# Remodelling a nanobody against a bacterial carboxymethylenebutenolidase

A helix-borne tryptophan, with a methionine and several phenylalanines on the turns that follow, marks the site on the bacterial carboxymethylenebutenolidase that is the target here. The binder is a 122-residue nanobody (VHH), numbered sequentially and not by an antibody scheme. Every structure and binding outcome described below is computed, not measured.

Target sequence: MVSFHGLLHSPENVSVVKPIRTKILALHGYEDPMVPVSQVTAFENEMTNAHADWQVHVYGNTKHAFTNPQANDPNLGTVYNNVADKRSWVTMKSFFEEIFKT

Starting nanobody sequence: QVQLVETGGGLVQAGGSLRLSCAASGNSSDLILMGWYRQAPGKQRELVAAIFSRGDTKYADSVQGRFTISRDNAKNAVYLQMNSLTPEDTAVYFCNAYPMGGGILIIGEPYWGQGTQVTVSS

The predicted pose of the binder on its target:
Amino acid sequence: MVSFHGLLHSPENVSVVKPIRTKILALHGYEDPMVPVSQVTAFENEMTNAHADWQVHVYGNTKHAFTNPQANDPNLGTVYNNVADKRSWVTMKSFFEEIFKT
Amino acid sequence: QVQLVETGGGLVQAGGSLRLSCAASGNSSDLILMGWYRQAPGKQRELVAAIFSRGDTKYADSVQGRFTISRDNAKNAVYLQMNSLTPEDTAVYFCNAYPMGGGILIIGEPYWGQGTQVTVSS
């Protein structure tokens, strides 16, 4: 498992960026209070600098844990979103269909 | 993090059956996709079957109709029932799993098991 925050540890003091050979799919709720926009941008820059095959899909009106039907804690910003869940599932299956062909 | 342990491999006669099991242990995560791959000596590792957490399945053409993948989400376990085995099925079988991370869902490198040998004699 790779969290978004775990991939933001780009070493600014390192002159060499190691390539990432795995394909990366990020599914992000735009209103996720735990992931500022600046962290999304930093992740995209890190993936680009690592020459990764990456994509980030962003869902409007969508918070943290949006694919978990039991997420219902608005104070923490963990809220299920049925529409984003269905859309992201389709995207995720398409991503794996590509992986299965290679 | 997550460790995958395969069991159920062994020696079986052609036409026979085996059931492989793979259990995930370690930190709990949603395993969005679990699967079985195999590698015969001198050949590339190939997909055998995969199953998503919501039940959708994928099979390689060579095993369709003979093999059945299933999973137990509560146990984070995946199973492969292998029927009508032939010597062409002889390989090391590897379990893998893709986690889906916390608040932002990032799908990247899977976890792999150490593999279990399946040998089908004629």

In the starting model, the binder's CDR1 and CDR2 loops cover the helical face formed by target Trp89, Met92, Phe96 and Phe100, with salt bridges to target Asp85 and Lys93. CDR3 runs along a target strand, where binder Leu105 and Ile107 form backbone hydrogen bonds with the backbones of target Leu27 and Leu25, respectively. Each candidate is made from the incumbent, the best design so far, and is compared with it. All changes are in the binder.

## Candidate 1: p.Tyr98His/p.Gly103Pro

Set against the incumbent, the p.Tyr98His/p.Gly103Pro variant is predicted to bind tighter. Both positions are in CDR3. His98 rests against target Phe96, as the tyrosine does. Pro103 gives up the glycine's backbone hydrogen bond to target His64 and lies against target Phe4, while binder Ile104 gains target Phe43 and binder Leu105 gains target Phe66. Proline restricts the backbone and may settle the loop among these aromatic rings, although the changes are not tested separately. This candidate becomes the incumbent.

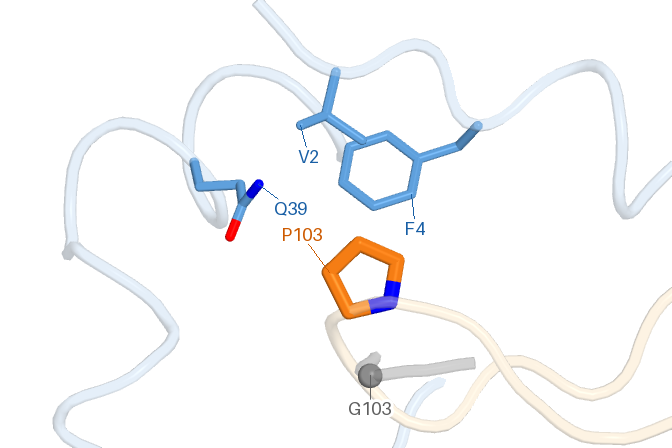
Close-up of p.Gly103Pro near target Val2, Phe4 and Gln39, with the old binder laid onto the new pose, the old residue in gray, the new one in orange and target residues in blue. In every panel, a dashed line is a polar contact in that particular model; the text goes by what most predictions agree on, which may be fewer bonds.

## Candidate 2: p.Arg54Phe/p.Gly108Glu

In the prediction, p.Arg54Phe/p.Gly108Glu renders the binder far less potent at binding the target. The variant cannot be placed reliably, so its contacts are unknown. In the incumbent, Arg54 of CDR2 forms a salt bridge with target Asp85 and leans on Trp89, while Gly108 of CDR3 only grazes target Leu8. Phenylalanine cannot supply the charge pair, and glutamate brings bulk and charge where there was no side chain. Either could be responsible, and neither is kept.

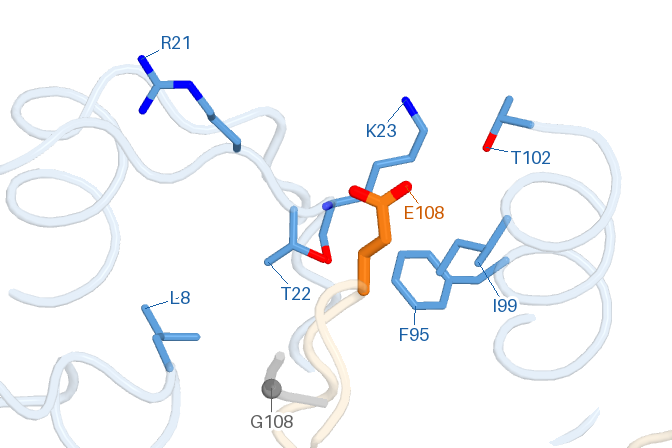
Position of p.Gly108Glu near target Leu8, Thr22, Lys23 and Phe95, with the variant laid onto the earlier design's pose.

## Candidate 3: p.Arg54Val/p.Pro103Gln

For the p.Arg54Val/p.Pro103Gln variant, predicted binding deteriorates. Val54 still touches target Trp89 but loses the salt bridge to Asp85. Gln103 trades the proline's contact with target Phe4 for a hydrogen bond to Gln39, and binder Lys58 picks up contact with target Glu97. These gains apparently fail to offset the lost charge pair, the looser loop, or both. The incumbent stands.

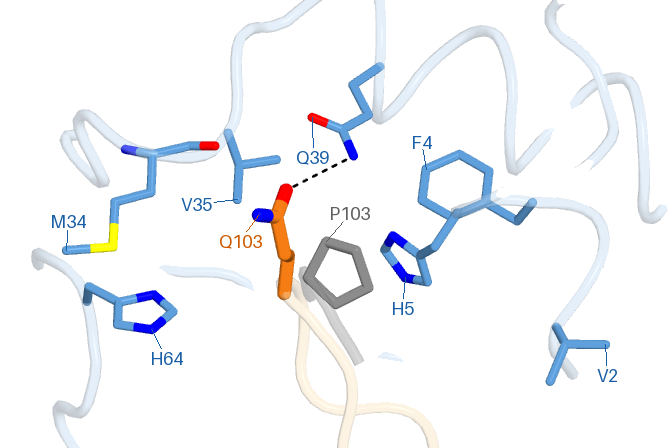
Close-up of p.Pro103Gln with target Phe4, Val35, Gln39 and His64.

## Candidate 4: p.Lys58Arg

Bearing p.Lys58Arg, the binder is expected to bind the target with about the same strength. In the incumbent, this CDR2 lysine lies against target Phe100 and forms a salt bridge with Glu97. Arginine does both and also rests against Glu97, while binder Pro103 loses touch with target Phe4. Either long, positive side chain seems to fit, and lysine is retained.

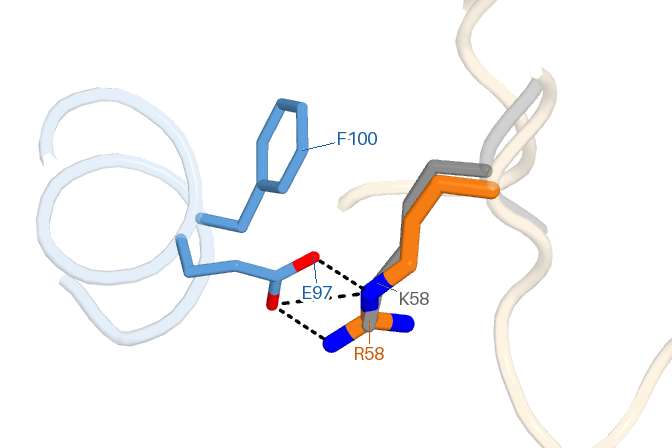
Close-up of p.Lys58Arg beside target Glu97 and Phe100.

## Candidate 5: p.Leu33Tyr/p.Arg54Tyr

On the computed evidence, the p.Leu33Tyr/p.Arg54Tyr mutant looks like a large step backward. Tyr33 in CDR1 keeps the leucine's contacts with target Phe96 and Phe100. Tyr54 lies against target Trp89 and Lys93, without the bridge to Asp85. Binder Phe52 loses those same Trp89 and Lys93 contacts, and binder Lys58 loses its bridge to target Glu97, so the new rings may be crowding their neighbours. Every replacement of Arg54 has accompanied a predicted loss, though always alongside a second change. Both tyrosines are discarded.

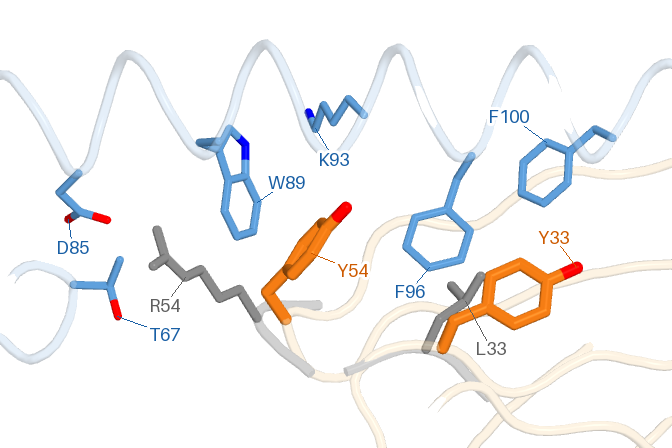
Close-up of p.Leu33Tyr/p.Arg54Tyr with target Asp85, Trp89, Lys93, Phe96 and Phe100.

## Candidate 6: p.Phe52Tyr/p.Ile104Met

The p.Phe52Tyr/p.Ile104Met pair seems to help predicted binding. In CDR2, Tyr52 keeps the phenylalanine's contacts with target Trp89, Lys93 and Phe96 and also reaches Met92. In CDR3, Met104 retains target Ala26, His28, Val35 and Phe43 and adds Val40. Binder Lys58 settles against target Glu97, while Pro103 leaves target Phe4. A slightly longer aromatic residue and a flexible, unbranched one may each fill their mostly nonpolar surroundings better, but the credit cannot be divided. Both changes enter the incumbent.

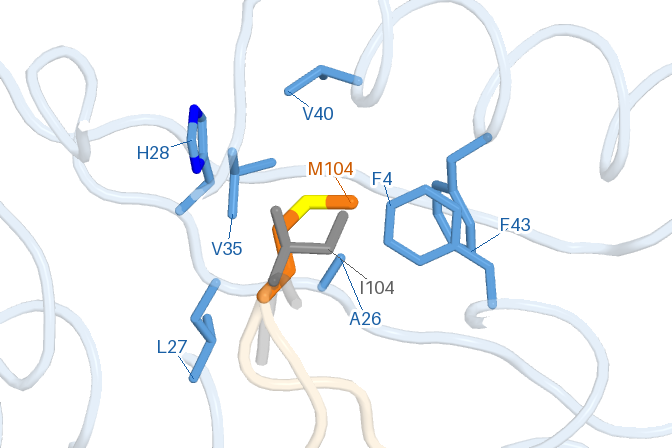
Close-up of p.Ile104Met among target Ala26, His28, Val35, Val40 and Phe43.

## Candidate 7: p.Leu105Gly

Compared with the incumbent, the p.Leu105Gly variant is predicted to bind about equally well. Removing this CDR3 side chain forfeits contact with target Phe66, but the backbone hydrogen bond to target Leu27 survives. The position therefore appears to contribute mainly through its main chain. With no gain, Leu105 stays.

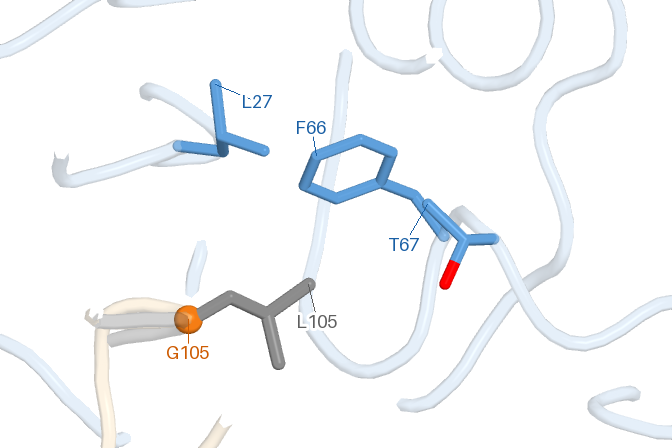
Close-up of p.Leu105Gly next to target Leu27, Phe66 and Thr67.

## Candidate 8: p.His98Tyr

As modelled, p.His98Tyr renders the binder more potent at binding the target. It restores the starting residue, and since both rings contact target Phe96, the contacts alone do not explain the gain. The larger, less polar tyrosine may be the better partner for a phenylalanine. The result also suggests that the first candidate owes its advantage to Pro103, although the background now differs. Tyr98 is carried forward.

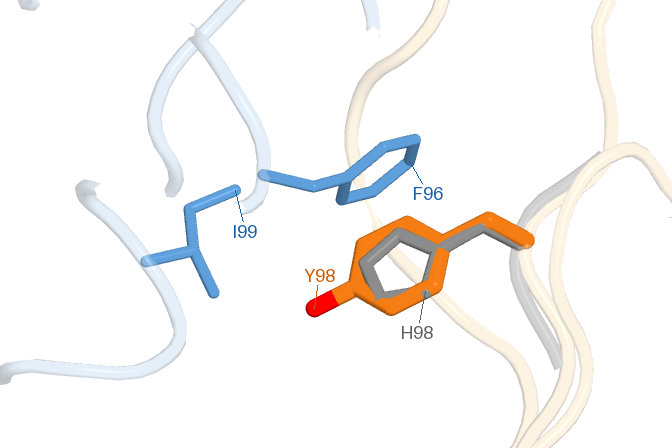
Close-up of p.His98Tyr near target Phe96 and Ile99.

## Candidate 9: p.Asp56Ser/p.Leu105Asp

For the p.Asp56Ser/p.Leu105Asp variant, predicted binding persists essentially unchanged. In CDR2, Ser56 replaces the aspartate's salt bridge and close contact with target Lys93 by a hydrogen bond. Asp105 loses target Phe66 and Thr67 but keeps the backbone bond to Leu27, and binder Tyr52 slips off target Met92. A neutral polar partner seems enough for Lys93, and position 105 again appears tolerant. The incumbent is unaltered.

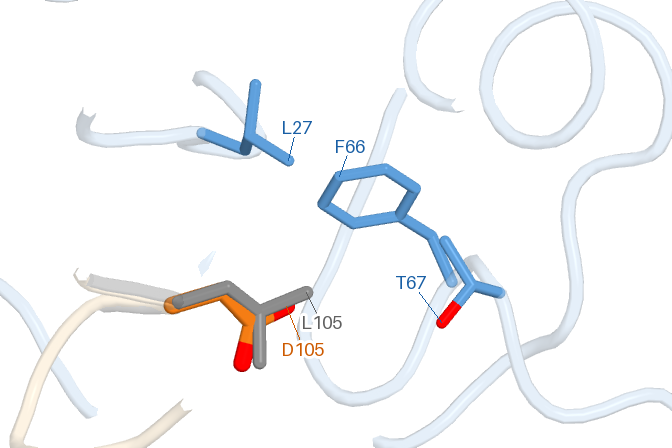
Close-up of p.Leu105Asp next to target Leu27, Phe66 and Thr67.

## Candidate 10: p.Ile106Val/p.Glu109His

Bearing p.Ile106Val/p.Glu109His in CDR3, the binder has about the same computed binding strength. Val106 reaches target Phe4 and Phe43 just as isoleucine does, so the smaller branched side chain appears sufficient. Glu109 rests on target Thr22, whereas His109 merely brushes Thr22 and Leu7, suggesting that little depends on this contact. Neither change is adopted.

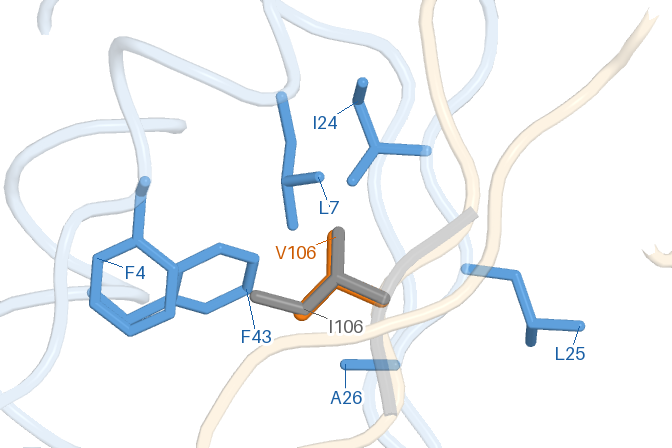
Close-up of p.Ile106Val with target Phe4, Leu7, Ala26 and Phe43.

## Candidate 11: p.Tyr52Thr/p.Tyr98Phe

The p.Tyr52Thr/p.Tyr98Phe mutant looks like a step backward in the prediction. Thr52 keeps only target Trp89, giving up Met92, Lys93 and Phe96, and Phe98 moves from target Phe96 to Ile99. Binder Asp56 gains a hydrogen bond to target Trp89. Both changes thus uncover Phe96, a plausible reason for the loss, and both tyrosines remain in the incumbent.

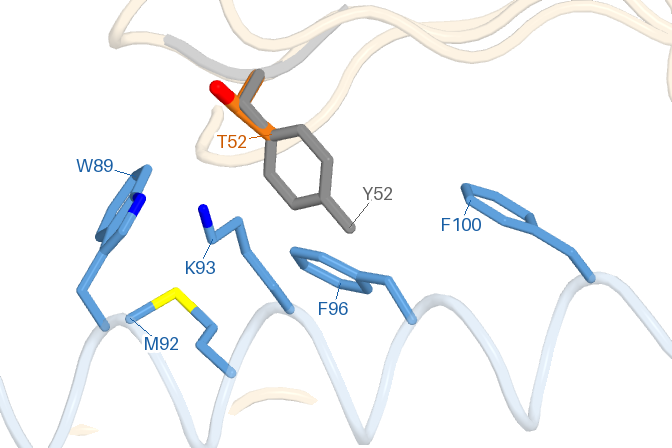
Close-up of p.Tyr52Thr facing target Trp89, Met92, Lys93 and Phe96.

## Candidate 12: p.Tyr52Leu/p.Gly108Leu

The p.Tyr52Leu/p.Gly108Leu pair seems to hurt predicted binding severely. Leu52 holds target Trp89, Lys93 and Phe96 but loses Met92. Whereas Gly108 skims target Thr22, Lys23 and Ile24, Leu108 lies against Phe4, Leu7 and Leu8, and binder Ile107 gains side-chain contact with target Leu25. These contacts do not account for so large a drop. Both candidates that replace Gly108 fare much worse, so the loop may need glycine's conformational freedom, but neither isolates the change. The incumbent is kept.

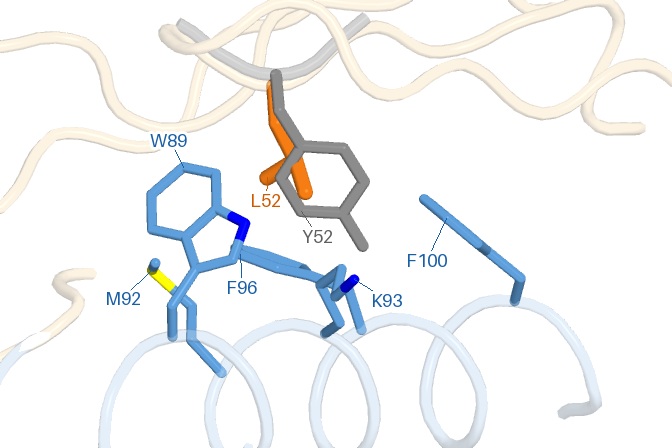
Close-up of p.Tyr52Leu facing target Trp89, Met92, Lys93 and Phe96.

## Candidate 13: p.Lys58Asp/p.Ile107Tyr

Relative to the incumbent, the p.Lys58Asp/p.Ile107Tyr variant is predicted to bind more weakly. Asp58 still touches target Phe100 but puts a negative charge beside Glu97, in place of a salt bridge. Tyr107 leaves the isoleucine's pocket of target Met92, Phe95 and Phe96 for Thr22 and Ile24, and loses the backbone bond to Leu25. The pose shifts: the backbone bond with target Leu27 passes from binder Leu105 to Met104, and those two residues lose target Phe66 and Phe43, respectively. Charge repulsion and a slipped strand pairing are both plausible costs, and the candidate is dropped.

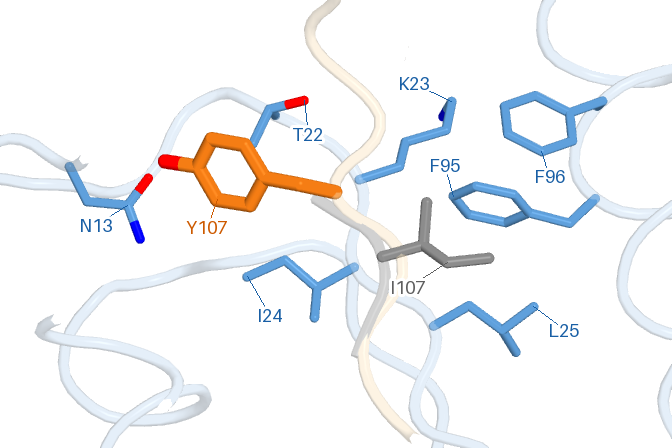
Close-up of p.Ile107Tyr with target Thr22, Ile24, Leu25, Phe95 and Phe96.

## Candidate 14: p.Ile107Leu

By prediction, p.Ile107Leu renders the binder less potent at binding the target. Leucine preserves the backbone bond to target Leu25 and the contacts with Met92, Phe95 and Phe96, and even adds side-chain contact with Leu25. The only contact lost is between binder Met104 and target His28. Because this change is made alone, it points to a preference for isoleucine's shape, perhaps because branching at the β-carbon favors an extended strand. Ile107 is retained.

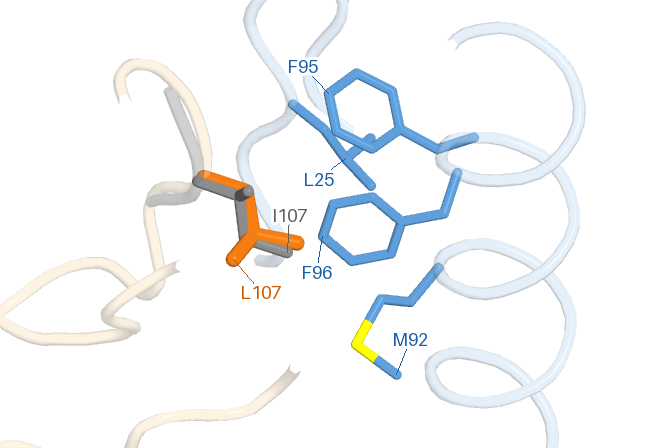
Close-up of p.Ile107Leu among target Leu25, Met92, Phe95 and Phe96.

## Candidate 15: p.Ile107Ser/p.Glu109Tyr

For the p.Ile107Ser/p.Glu109Tyr variant, modelled binding deteriorates. Ser107 loses the backbone bond to target Leu25 and makes only glancing contact with Thr22, Lys23, Ile24 and Phe95. Tyr109 keeps target Thr22, adds a backbone hydrogen bond to it and reaches Met1. The pose shifts here too, with binder Met104 taking over the target Leu27 bond from Leu105 and leaving target His28 and Phe43 for Leu27 and Phe66. As small and large replacements alike accompany this slip, a fitting aliphatic side chain at 107 probably holds CDR3 in register. The incumbent stands.

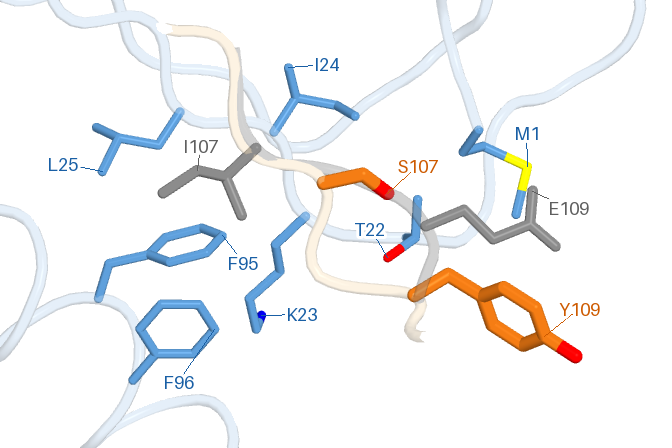
Close-up of p.Ile107Ser/p.Glu109Tyr with target Met1, Thr22, Ile24, Leu25 and Phe95.

## Candidate 16: p.Leu33Ile/p.Tyr52Leu

Bearing p.Leu33Ile/p.Tyr52Leu, the binder is expected to bind the target less strongly. Both new residues keep their predecessors' partners: target Phe96 and Phe100 for Ile33, and Trp89, Met92, Lys93 and Phe96 for Leu52. Their neighbours rearrange, however. Binder Ala50 and Lys58 gain target Phe96 and framework Tyr37 gains Phe100, while binder Ile32 loses Phe96, Asp56 loses its bridge to Lys93, and Lys58 no longer rests against Glu97. Leucine may cover the helix less well than a flat ring, though Ile33 could share the blame. Neither change is kept.

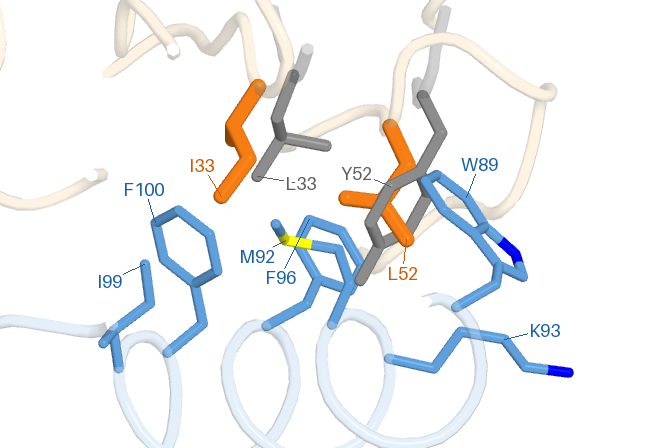
Close-up of p.Leu33Ile/p.Tyr52Leu against target Trp89, Met92, Lys93, Phe96 and Phe100.

## Candidate 17: p.Ile32Phe/p.Tyr98Lys

In the calculations, the p.Ile32Phe/p.Tyr98Lys mutant looks like a major setback. Phe32 in CDR1 keeps the isoleucine's contacts with target Trp89, Met92 and Phe96, while Lys98 abandons target Phe96 for Phe100. Binder Leu33, Ala50 and framework Leu47 all lose Phe100. Extra bulk at 32, a charge in a nonpolar patch, or both may pry this cluster apart. The incumbent stays.

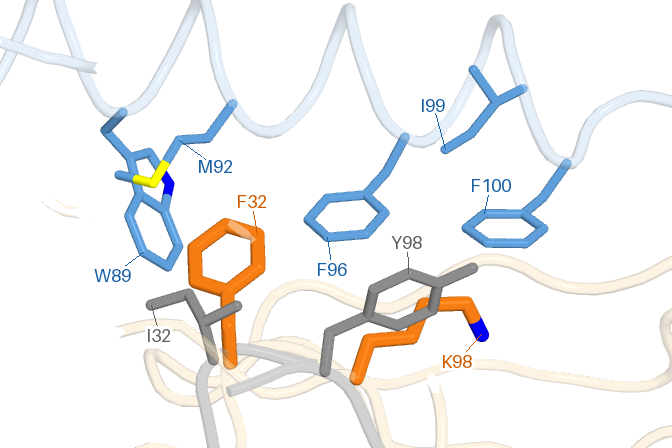
Close-up of p.Ile32Phe/p.Tyr98Lys with target Trp89, Met92, Phe96 and Phe100.

## The final design

The best design overall is candidate 8, which differs from the start by p.Phe52Tyr/p.Gly103Pro/p.Ile104Met. It is predicted to bind far better than the starting nanobody, with a confidently modelled interface.

Final sequence: QVQLVETGGGLVQAGGSLRLSCAASGNSSDLILMGWYRQAPGKQRELVAAIYSRGDTKYADSVQGRFTISRDNAKNAVYLQMNSLTPEDTAVYFCNAYPMGGPMLIIGEPYWGQGTQVTVSS

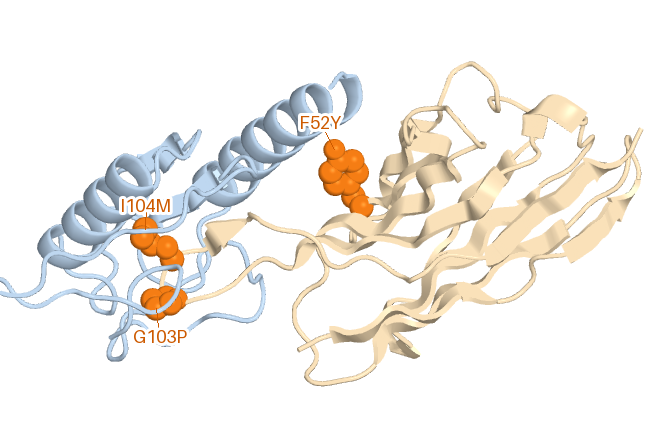
The whole final complex, with the target in pale blue, the binder in pale orange and the side chains that differ from the start as orange spheres.

## What this target wants from a binder

The predictions favor close nonpolar cover of target Trp89, Met92, Phe96 and Phe100. The binder supplies it with aliphatic residues at 32 and 33, framework Leu47, Ala50, and tyrosines at 52 and 98. Around this patch they favor arginine at binder 54 for target Asp85, lysine or arginine at 58 for Glu97, and aspartate or serine at 56 for Lys93.

In CDR3, they favor backbone pairing with target Leu25 and Leu27, anchored by isoleucine at binder 107, where even leucine falls short. Methionine suits 104, and isoleucine or valine suits 106. Proline at 103 may act by shaping the loop, since it makes no direct contact in the final model. The side chain at 105, and apparently that at 109, has more latitude.

The predictions argue against replacing binder Ile107, Arg54 or Gly108, removing the ring at 52, adding bulky rings at 32 or 33, and placing a positive charge at 98 or a negative one at 58. Apart from Ile107, these cautions rest on paired changes and are correspondingly less certain.